# Redesigning a nanobody against ribosome-binding factor A

The target is ribosome-binding factor A from Geminocystis, or possibly one domain of it. The site is a β-sheet face with neighbouring loops, where a small hydrophobic patch lies among charged side chains.

Target sequence: MANSRRVEKVSSLIKKEISQMLISGIKDDRVGAGMVSITEVEISGDLQHARVFVSIYGTSEAKKETMEGLKACTPFVRKALGQRISLRHTPEIRFIEDSSLEKGDNLINLINRITPKEDSFFEEE

Starting nanobody: QVQLVESGGGLVQAGGSLRLSCAASGFTFSNYWMHWYRQAPGKEREWVAAISSSGGSTHYADSVKGRFTISRDNAKNTVYLQMNSLKPEDTAVYYCNVDPATEGGGTKDYWGQGTQVTVSS

Computed backbone of the complex, before any changes:
């Protein structure tokens, strides 16, 4: 419990900074193959290791290509994170593809059940 | 002194079920996320599932989502993997994994010795 508050703050900060990099900073074409969002960050209690869970929208091939790009860009992401975050040591980064939209799946599934197949409600213009 | 001991593996027919257990000791189990990984012969170890320290959130690889369920019992220092609708491609050695941070010596993950799961067609 003593470490949980600091861990939560650091995990939230890492999530924010890497999310910003995914939007504007990574130049690997494979990372752009699918649409990537970070679902959660696990940071170790000594703040030296982070597992970054990502959700990817796209075809199975786009998801695979995106993960290959993220793996290749991991050293760049870690370096950029170190420049953005004032930690004594920048954590080692691992990206993990997370298909656990179960908590969000109910909402997404509800939206899909209300919305027609062609999504005409949202595209009326 | 960190120790992870997997059990519950075996030979099962396709479509069957197995429940894996991992007994943990040597660290404050309830403070840490627990993970399952697997490694098929000739392949790299791949992540399978994760569960937060409280059990409040769970995460799965696409290949097992909807078939596998991770859970934990913090009173028993044990993490579980319920595997349903097993397929031959699920054949692998299954490992539980923790990064116990400073309690484990600070810089590395710990792994159990693994339990073999073999799914016959």
């Amino acid at each position: 419990m003593a470490n949980s508050r600091r861990v939560e703050k650091v995990s939230s900060l890492i999530k924010k900074e890497i999310s910003q990099m995914l939007i504007s900073g990574i130049k690997d074409d494979r990372v752009g193959a699918g649409m990537v969002s970070i679902t959660e960050v696990e940071i170790s209690g000594d703040l030296q290791h982070a597992r970054v869970f990502v959700s990817i929208y796209g075809t199975s091939e786009a998801k695979k290509e995106t993960m290959e790009g993220l793996k290749a860009c991991t050293p760049f992401v870690r370096k950029a994170l170190g420049q953005r975050i004032s930690l004594r040591h920048t954590p080692e980064i691992r990206f993990i593809e997370d298909s656990s939209l179960e908590k969000g799946d109910n909402l997404i599934n509800l939206i899909n059940r209300i919305t027609p197949k062609e999504d005409s409600f949202f595209e009326e213009e | 002194q960190v120790q992870l001991v997997e059990s519950g593996g075996g030979l099962v027919q396709a479509g069957g079920s197995l429940r894996l257990s991992c007994a943990a000791s040597g660290f404050t189990f309830s403070n840490y996320w627990m993970h399952w990984y697997r490694q098929a012969p000739g392949k790299e170890r791949e992540w399978v599932a994760a569960i937060s320290s409280s059990g409040g959130s769970t995460h799965y690889a696409d290949s097992v989502k909807g078939r596998f369920t991770i859970s934990r019992d913090n009173a028993k220092n044990t993490v579980y993997l319920q595997m349903n609708s097993l397929k031959p491609e699920d054949t692998a050695v299954y490992y539980c994994n923790v990064d116990p941070a400073t309690e484990g010596g600070g810089t590395k993950d710990y792994w159990g010795q693994g339990t073999q799961v073999t799914v016959s067609s």

Every structure and binding outcome here comes from computation rather than experiment. Numbering is sequential along each chain, not by an antibody scheme, and all substitutions are in the binder.

Initially, binder W33, W47, A50 and H59 surround target F53, while binder H35, Y37, N97 and D109 engage target R51.

## Round 1

H35D replaces a CDR1 histidine hydrogen-bonded to target E42 and R51. T58L alters a CDR2 residue grazing target S100, and D109E lengthens a CDR3 acid salt-bridged to target R51 and R94.

The set is predicted to impair binding severely, and no reliable pose emerges. Placing an aspartate beside target E42 may cause repulsion.

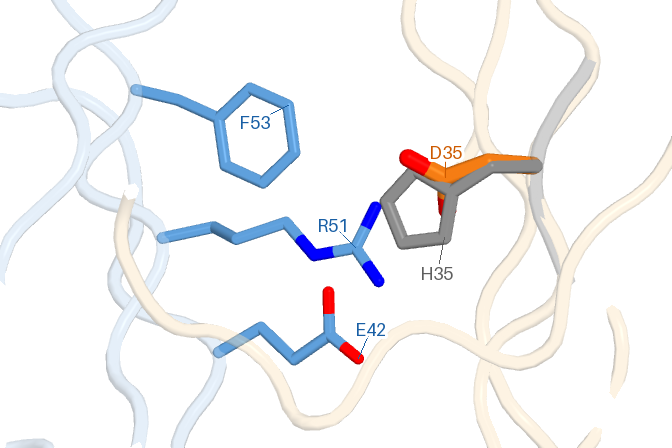
H35D is overlaid on the earlier pose, with the old side chain gray, the new one orange and target E42, R51 and F53 blue. Throughout, dashed lines are the polar contacts of just the one model drawn; the text counts only contacts that most of the models share.

## Round 2

S57L in CDR2 and G106N in CDR3 change residues that brush target E40 and D46, respectively. N97D alters a CDR3 hydrogen-bond partner of target R51.

This variant is far inferior by the score and cannot be placed with confidence. Leucine may be a poor neighbour for acidic target E40.

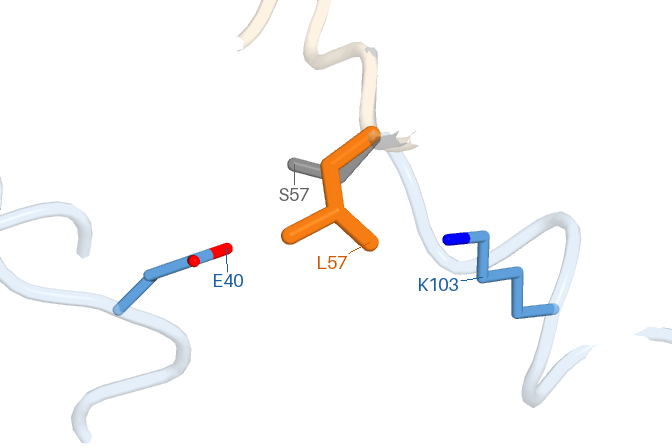
S57L is overlaid on the earlier pose near target E40 and K103.

## Round 3

P100Y, G106L and T107S all fall in CDR3. The proline has no stable partner, the glycine skims target D46, and the threonine skims target H49.

Together they are predicted to improve binding, and the variant becomes the running best. Binder S107 hydrogen-bonds to target D46 and H49, while Y100 and L106 add no contacts. Binder S57 also gains a hydrogen bond to target E40, and binder D99 a salt bridge to target R94. Losing threonine's methyl may let the loop settle closer, though that change is not isolated.

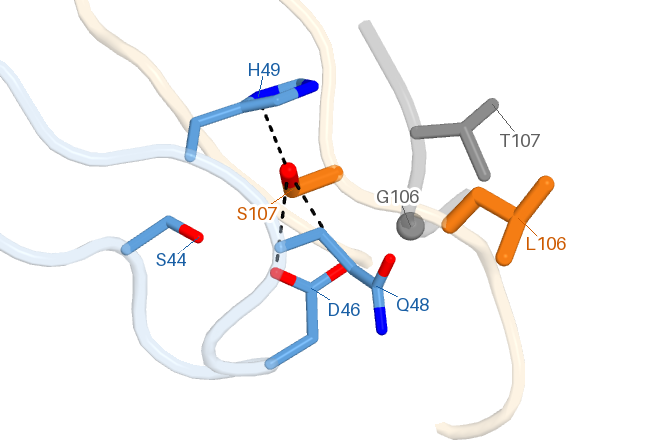
T107S and G106L appear with target S44, D46, Q48 and H49.

## Round 4

S52G changes a CDR2 serine without a steady contact. In CDR3, N97E replaces the amide bonded to target R51, and A101L enlarges a residue just reaching target D46.

The result is expected to be a much weaker binder. Its pose is uncertain, so contacts offer no explanation, but glycine could loosen CDR2.

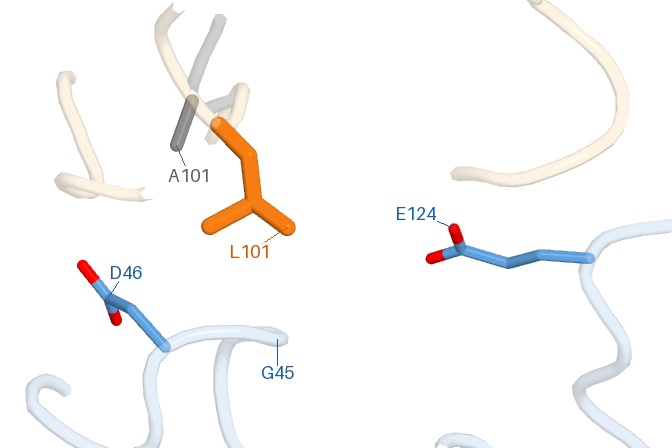
A101L is shown with target G45 and D46.

## Round 5

G104T alters a CDR3 glycine with no lasting partner. L106G removes a leucine grazing target D46, and S107T adds a methyl to the serine bonded to target D46 and H49.

These changes are predicted to destabilize the complex greatly, leaving no dependable pose. Branched threonines may distort the loop.

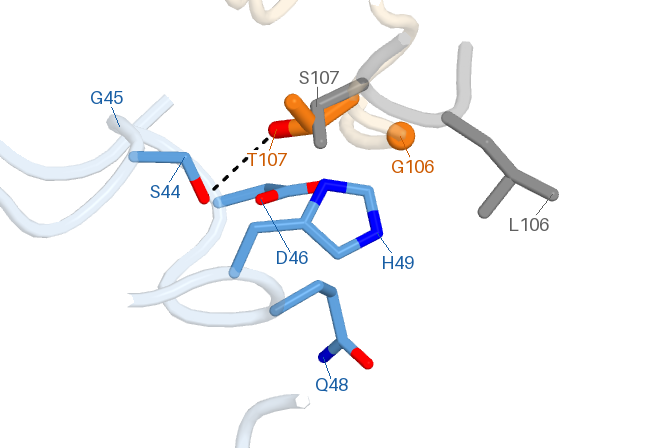
S107T and L106G appear with target G45, D46 and H49.

## Round 6

G55R changes a CDR2 glycine lacking steady contacts. N97E replaces a hydrogen-bond partner of target R51, and A101L an alanine lightly touching target D46.

Far superior by the score, this becomes the running best. Binder E97 forms a salt bridge with target R51, and binder L101 rests against target M1, G45 and D46. New hydrogen bonds join binder Y37 to target R94 and binder S107 to the backbone of target G45 and D46. Binder D99 and S107 lose their bonds to target H49, and D99 its salt bridge.

Charge pairing and fuller packing plausibly help. Yet round 4 shares N97E and A101L, so keeping S52, adding R55 or both must matter. Binder R55 has no stable partner but might complement the acidic surface from a distance.

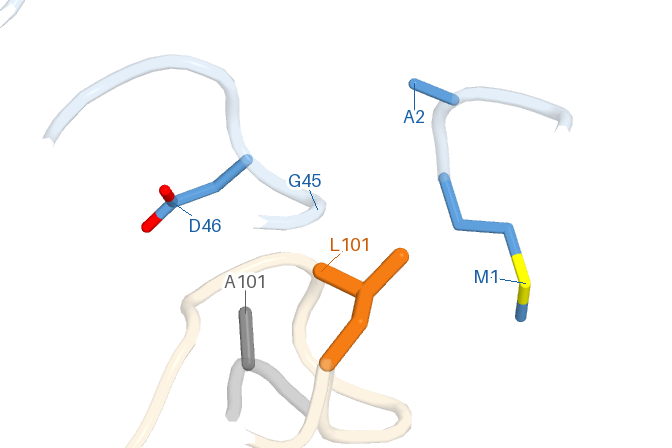
A101L is shown with target M1, A2, G45 and D46.

## Round 7

W33Y changes the CDR1 ring covering target E40, E42 and F53. R55G removes the unpaired arginine, and L101D replaces the leucine against target M1, G45 and D46.

The combination is predicted to be very harmful. Binder Y33 hydrogen-bonds to target E40 but loses F53. Binder D101 bonds to the backbone of target G45 but lies near the like charge of D46, and binder S107 loses its bonds to that loop's backbone. Repulsion and reduced packing probably outweigh the new bonds.

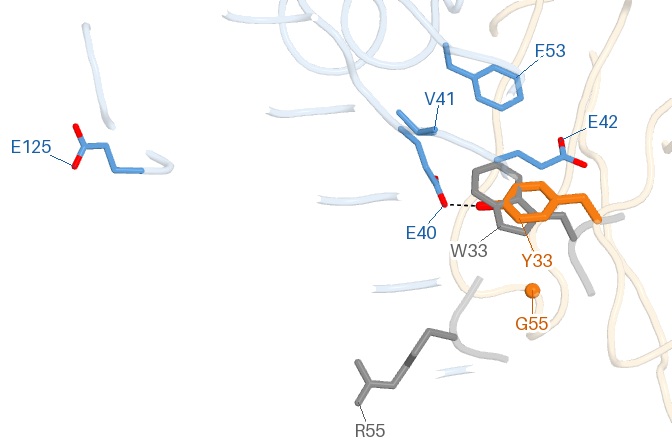
W33Y and R55G appear with target E40, E42, F53 and E125.

## Round 8

In CDR2, A50P replaces an alanine against target F53, and S52F a serine brushing target E40. D99P changes a CDR3 aspartate skimming target E42, S44 and R51.

The trio is predicted to impair binding sharply, and its placement is unresolved. Prolines may disrupt the backbone.

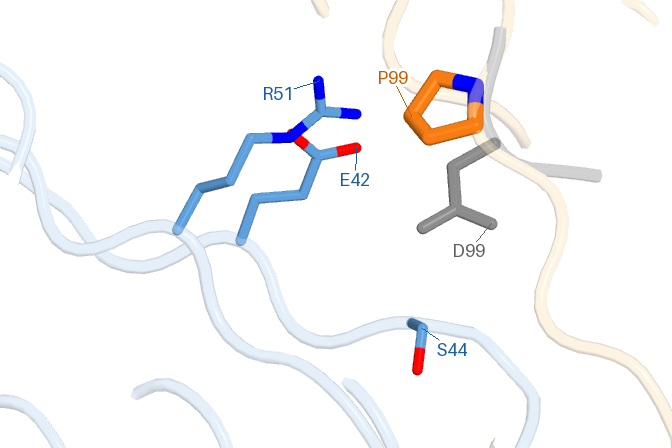
D99P is overlaid on the earlier pose near target E42, S44 and R51.

## Round 9

D99P comes with G105A and S107T. The aspartate grazes target E42, S44 and R51, the glycine grazes target D46, and the serine hydrogen-bonds to target G45 and D46.

A far weaker binder is expected, with no trustworthy pose. All three substitutions restrict the backbone, perhaps disfavoring CDR3's bound shape.

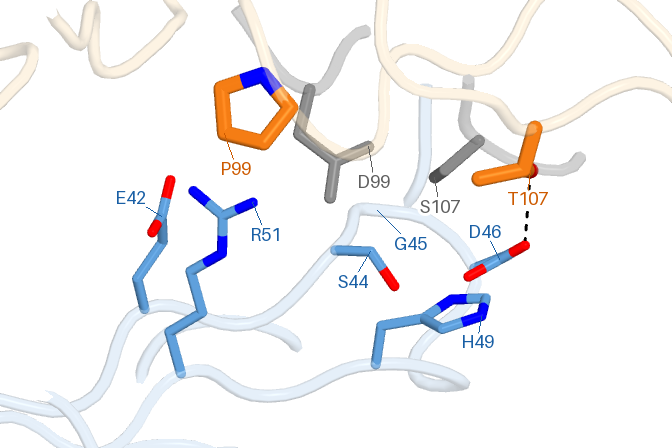
S107T and D99P appear with target E42, G45, D46 and R51.

## Round 10

R55Y replaces the unpaired arginine, and S57A removes the hydroxyl of a serine bonded to target E40. D99S neutralizes a residue lightly touching target E42, S44 and R51.

By the score this is far inferior, and no clear pose results. Lost polar interactions may contribute.

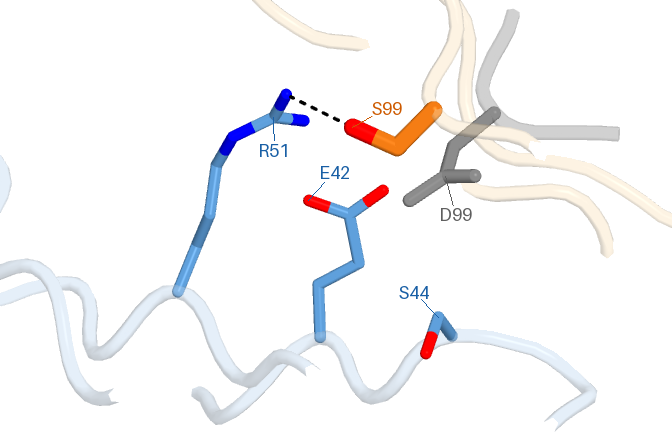
D99S is shown with target E42, S44 and R51.

## Round 11

S52D and L106G change residues brushing target E40 and D46, respectively. S107T alters the serine bonded to target G45 and D46.

The substitutions are predicted to destabilize the complex strongly. Without a reliable pose, repulsion from target E40 and crowding by threonine remain conjectures.

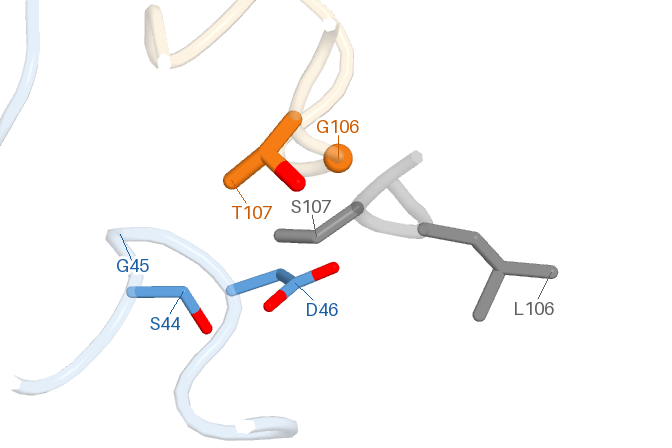
S107T and L106G appear with target S44, G45 and D46.

## Round 12

W33S removes the ring over target E40, E42 and F53. L101D replaces the leucine against target M1, G45 and D46, and L106G the one grazing D46.

This is expected to be a much weaker binder, and its position is uncertain. Loss of hydrophobic surface is a likely cause.

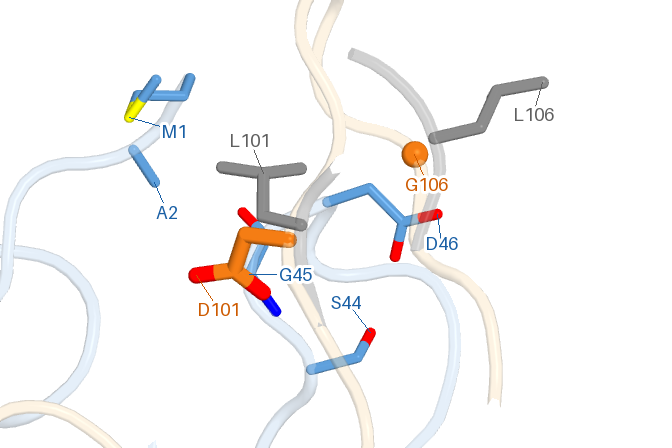
L101D and L106G are overlaid on the earlier pose near target M1, G45 and D46.

## Round 13

H59K replaces a CDR2 histidine that bonds to target E40 and D98 and leans on F53. E97I removes the acid paired with target R51, and L101M changes the leucine against target M1, G45 and D46.

The set is predicted to be highly harmful, with no convincing pose. Losing both a ring and a salt bridge could explain this.

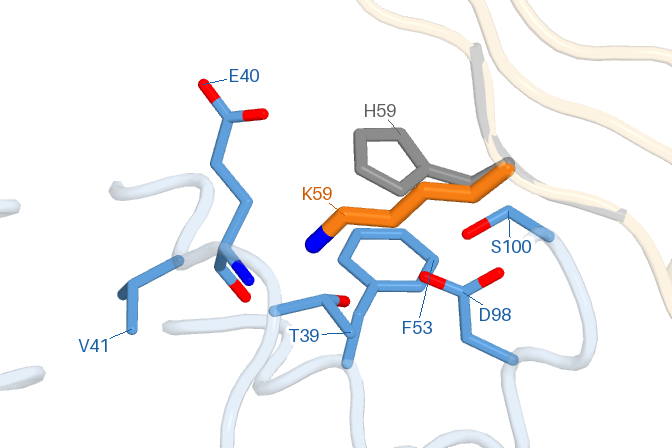
H59K is overlaid on the earlier pose near target E40, F53 and D98.

## Round 14

D99N neutralizes the aspartate skimming target E42, S44 and R51. L101Y replaces the leucine on target M1, G45 and D46, and L106Y the one just reaching D46.

These changes are predicted to impair binding greatly. The pose is unresolved, but two tyrosines may be too bulky here.

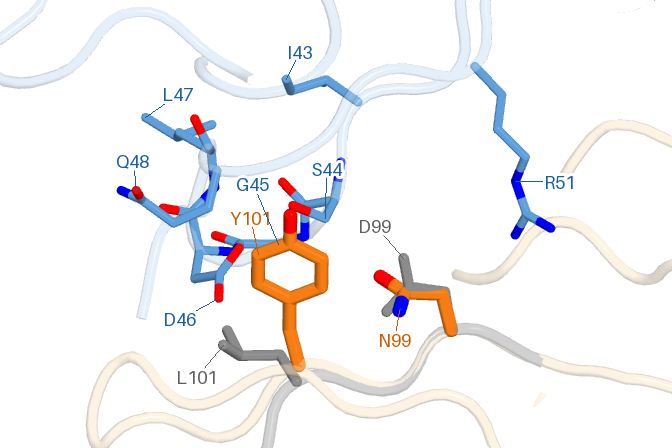
L101Y and D99N are overlaid on the earlier pose near target G45, D46 and R51.

## Round 15

G56R, T58D and H59F all alter CDR2. The glycine has no steady partner, the threonine brushes target S100, and the histidine bonds to target E40 and D98.

The variant is far inferior by the score and lacks a dependable pose. Phenylalanine cannot make histidine's hydrogen bonds, which may matter.

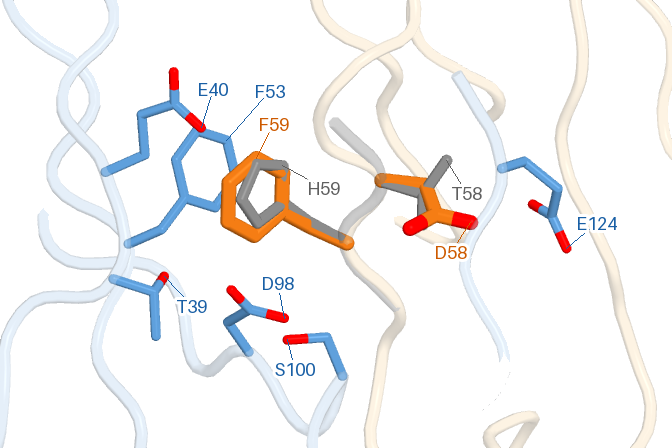
H59F and T58D are overlaid on the earlier pose near target E40, F53, D98 and S100.

## Round 16

G56Q changes the same unengaged glycine. S57L replaces the serine bonded to target E40, and E97S the glutamate paired with target R51.

Together they are predicted to destabilize the complex severely, leaving its geometry uncertain. Removing two polar anchors is a plausible reason.

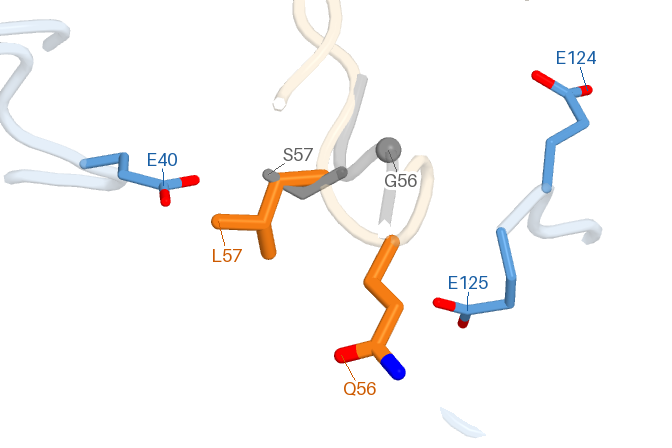
S57L and G56Q are overlaid on the earlier pose near target E40, E124 and E125.

## Round 17

H59N removes the ring against target E40, F53 and D98. D99E lengthens the acid grazing target E42, S44 and R51, and S107A trims the serine bonded to target G45 and D46.

A much weaker binder is expected, and no reliable placement emerges. The missing ring and hydroxyl may loosen both loops' hold.

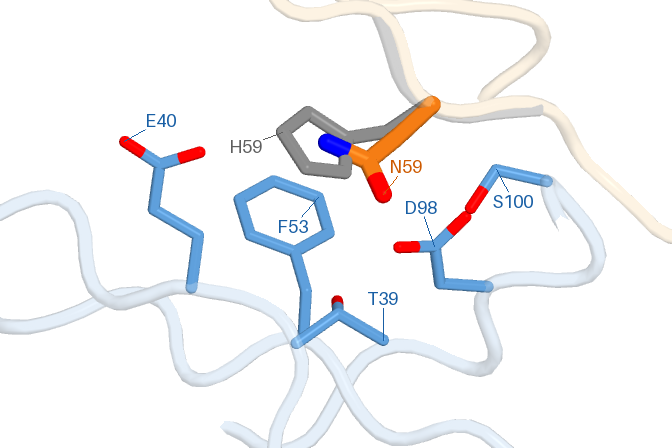
H59N is overlaid on the earlier pose near target E40, F53 and D98.

## What the predictions favor

The overall best is the round 6 design, carrying G55R, N97E, P100Y, A101L, G106L and T107S. Its interface is confidently modelled, and it is expected to be a much stronger binder than the start.

Final nanobody: QVQLVESGGGLVQAGGSLRLSCAASGFTFSNYWMHWYRQAPGKEREWVAAISSSRGSTHYADSVKGRFTISRDNAKNTVYLQMNSLKPEDTAVYYCEVDYLTEGGLSKDYWGQGTQVTVSS

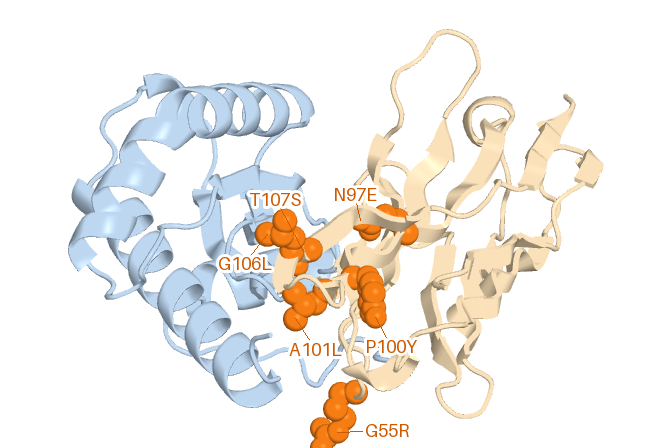
The final complex shows the target in pale blue and the binder in pale orange, with changed side chains as orange spheres.

The predictions favor covering target F53 with binder W33, W47 and a small A50. Binder H59 adds a ring that also hydrogen-bonds to nearby acids, and binder S57 offers a small polar partner for target E40. Target R51 suits hydrogen bonds from binder H35 and Y37 plus a glutamate at binder position 97. The target's G45–D46 loop suits leucine at binder position 101 and serine at 107.

They disfavor new acids beside target E40, E42 or D46, prolines at binder positions 50 and 99, threonine at 107, and loss of the rings at 33 and 59. Because substitutions come in groups, each preference is an inference, and even positions with little contact, such as binder 52 and 55, may change the predicted outcome.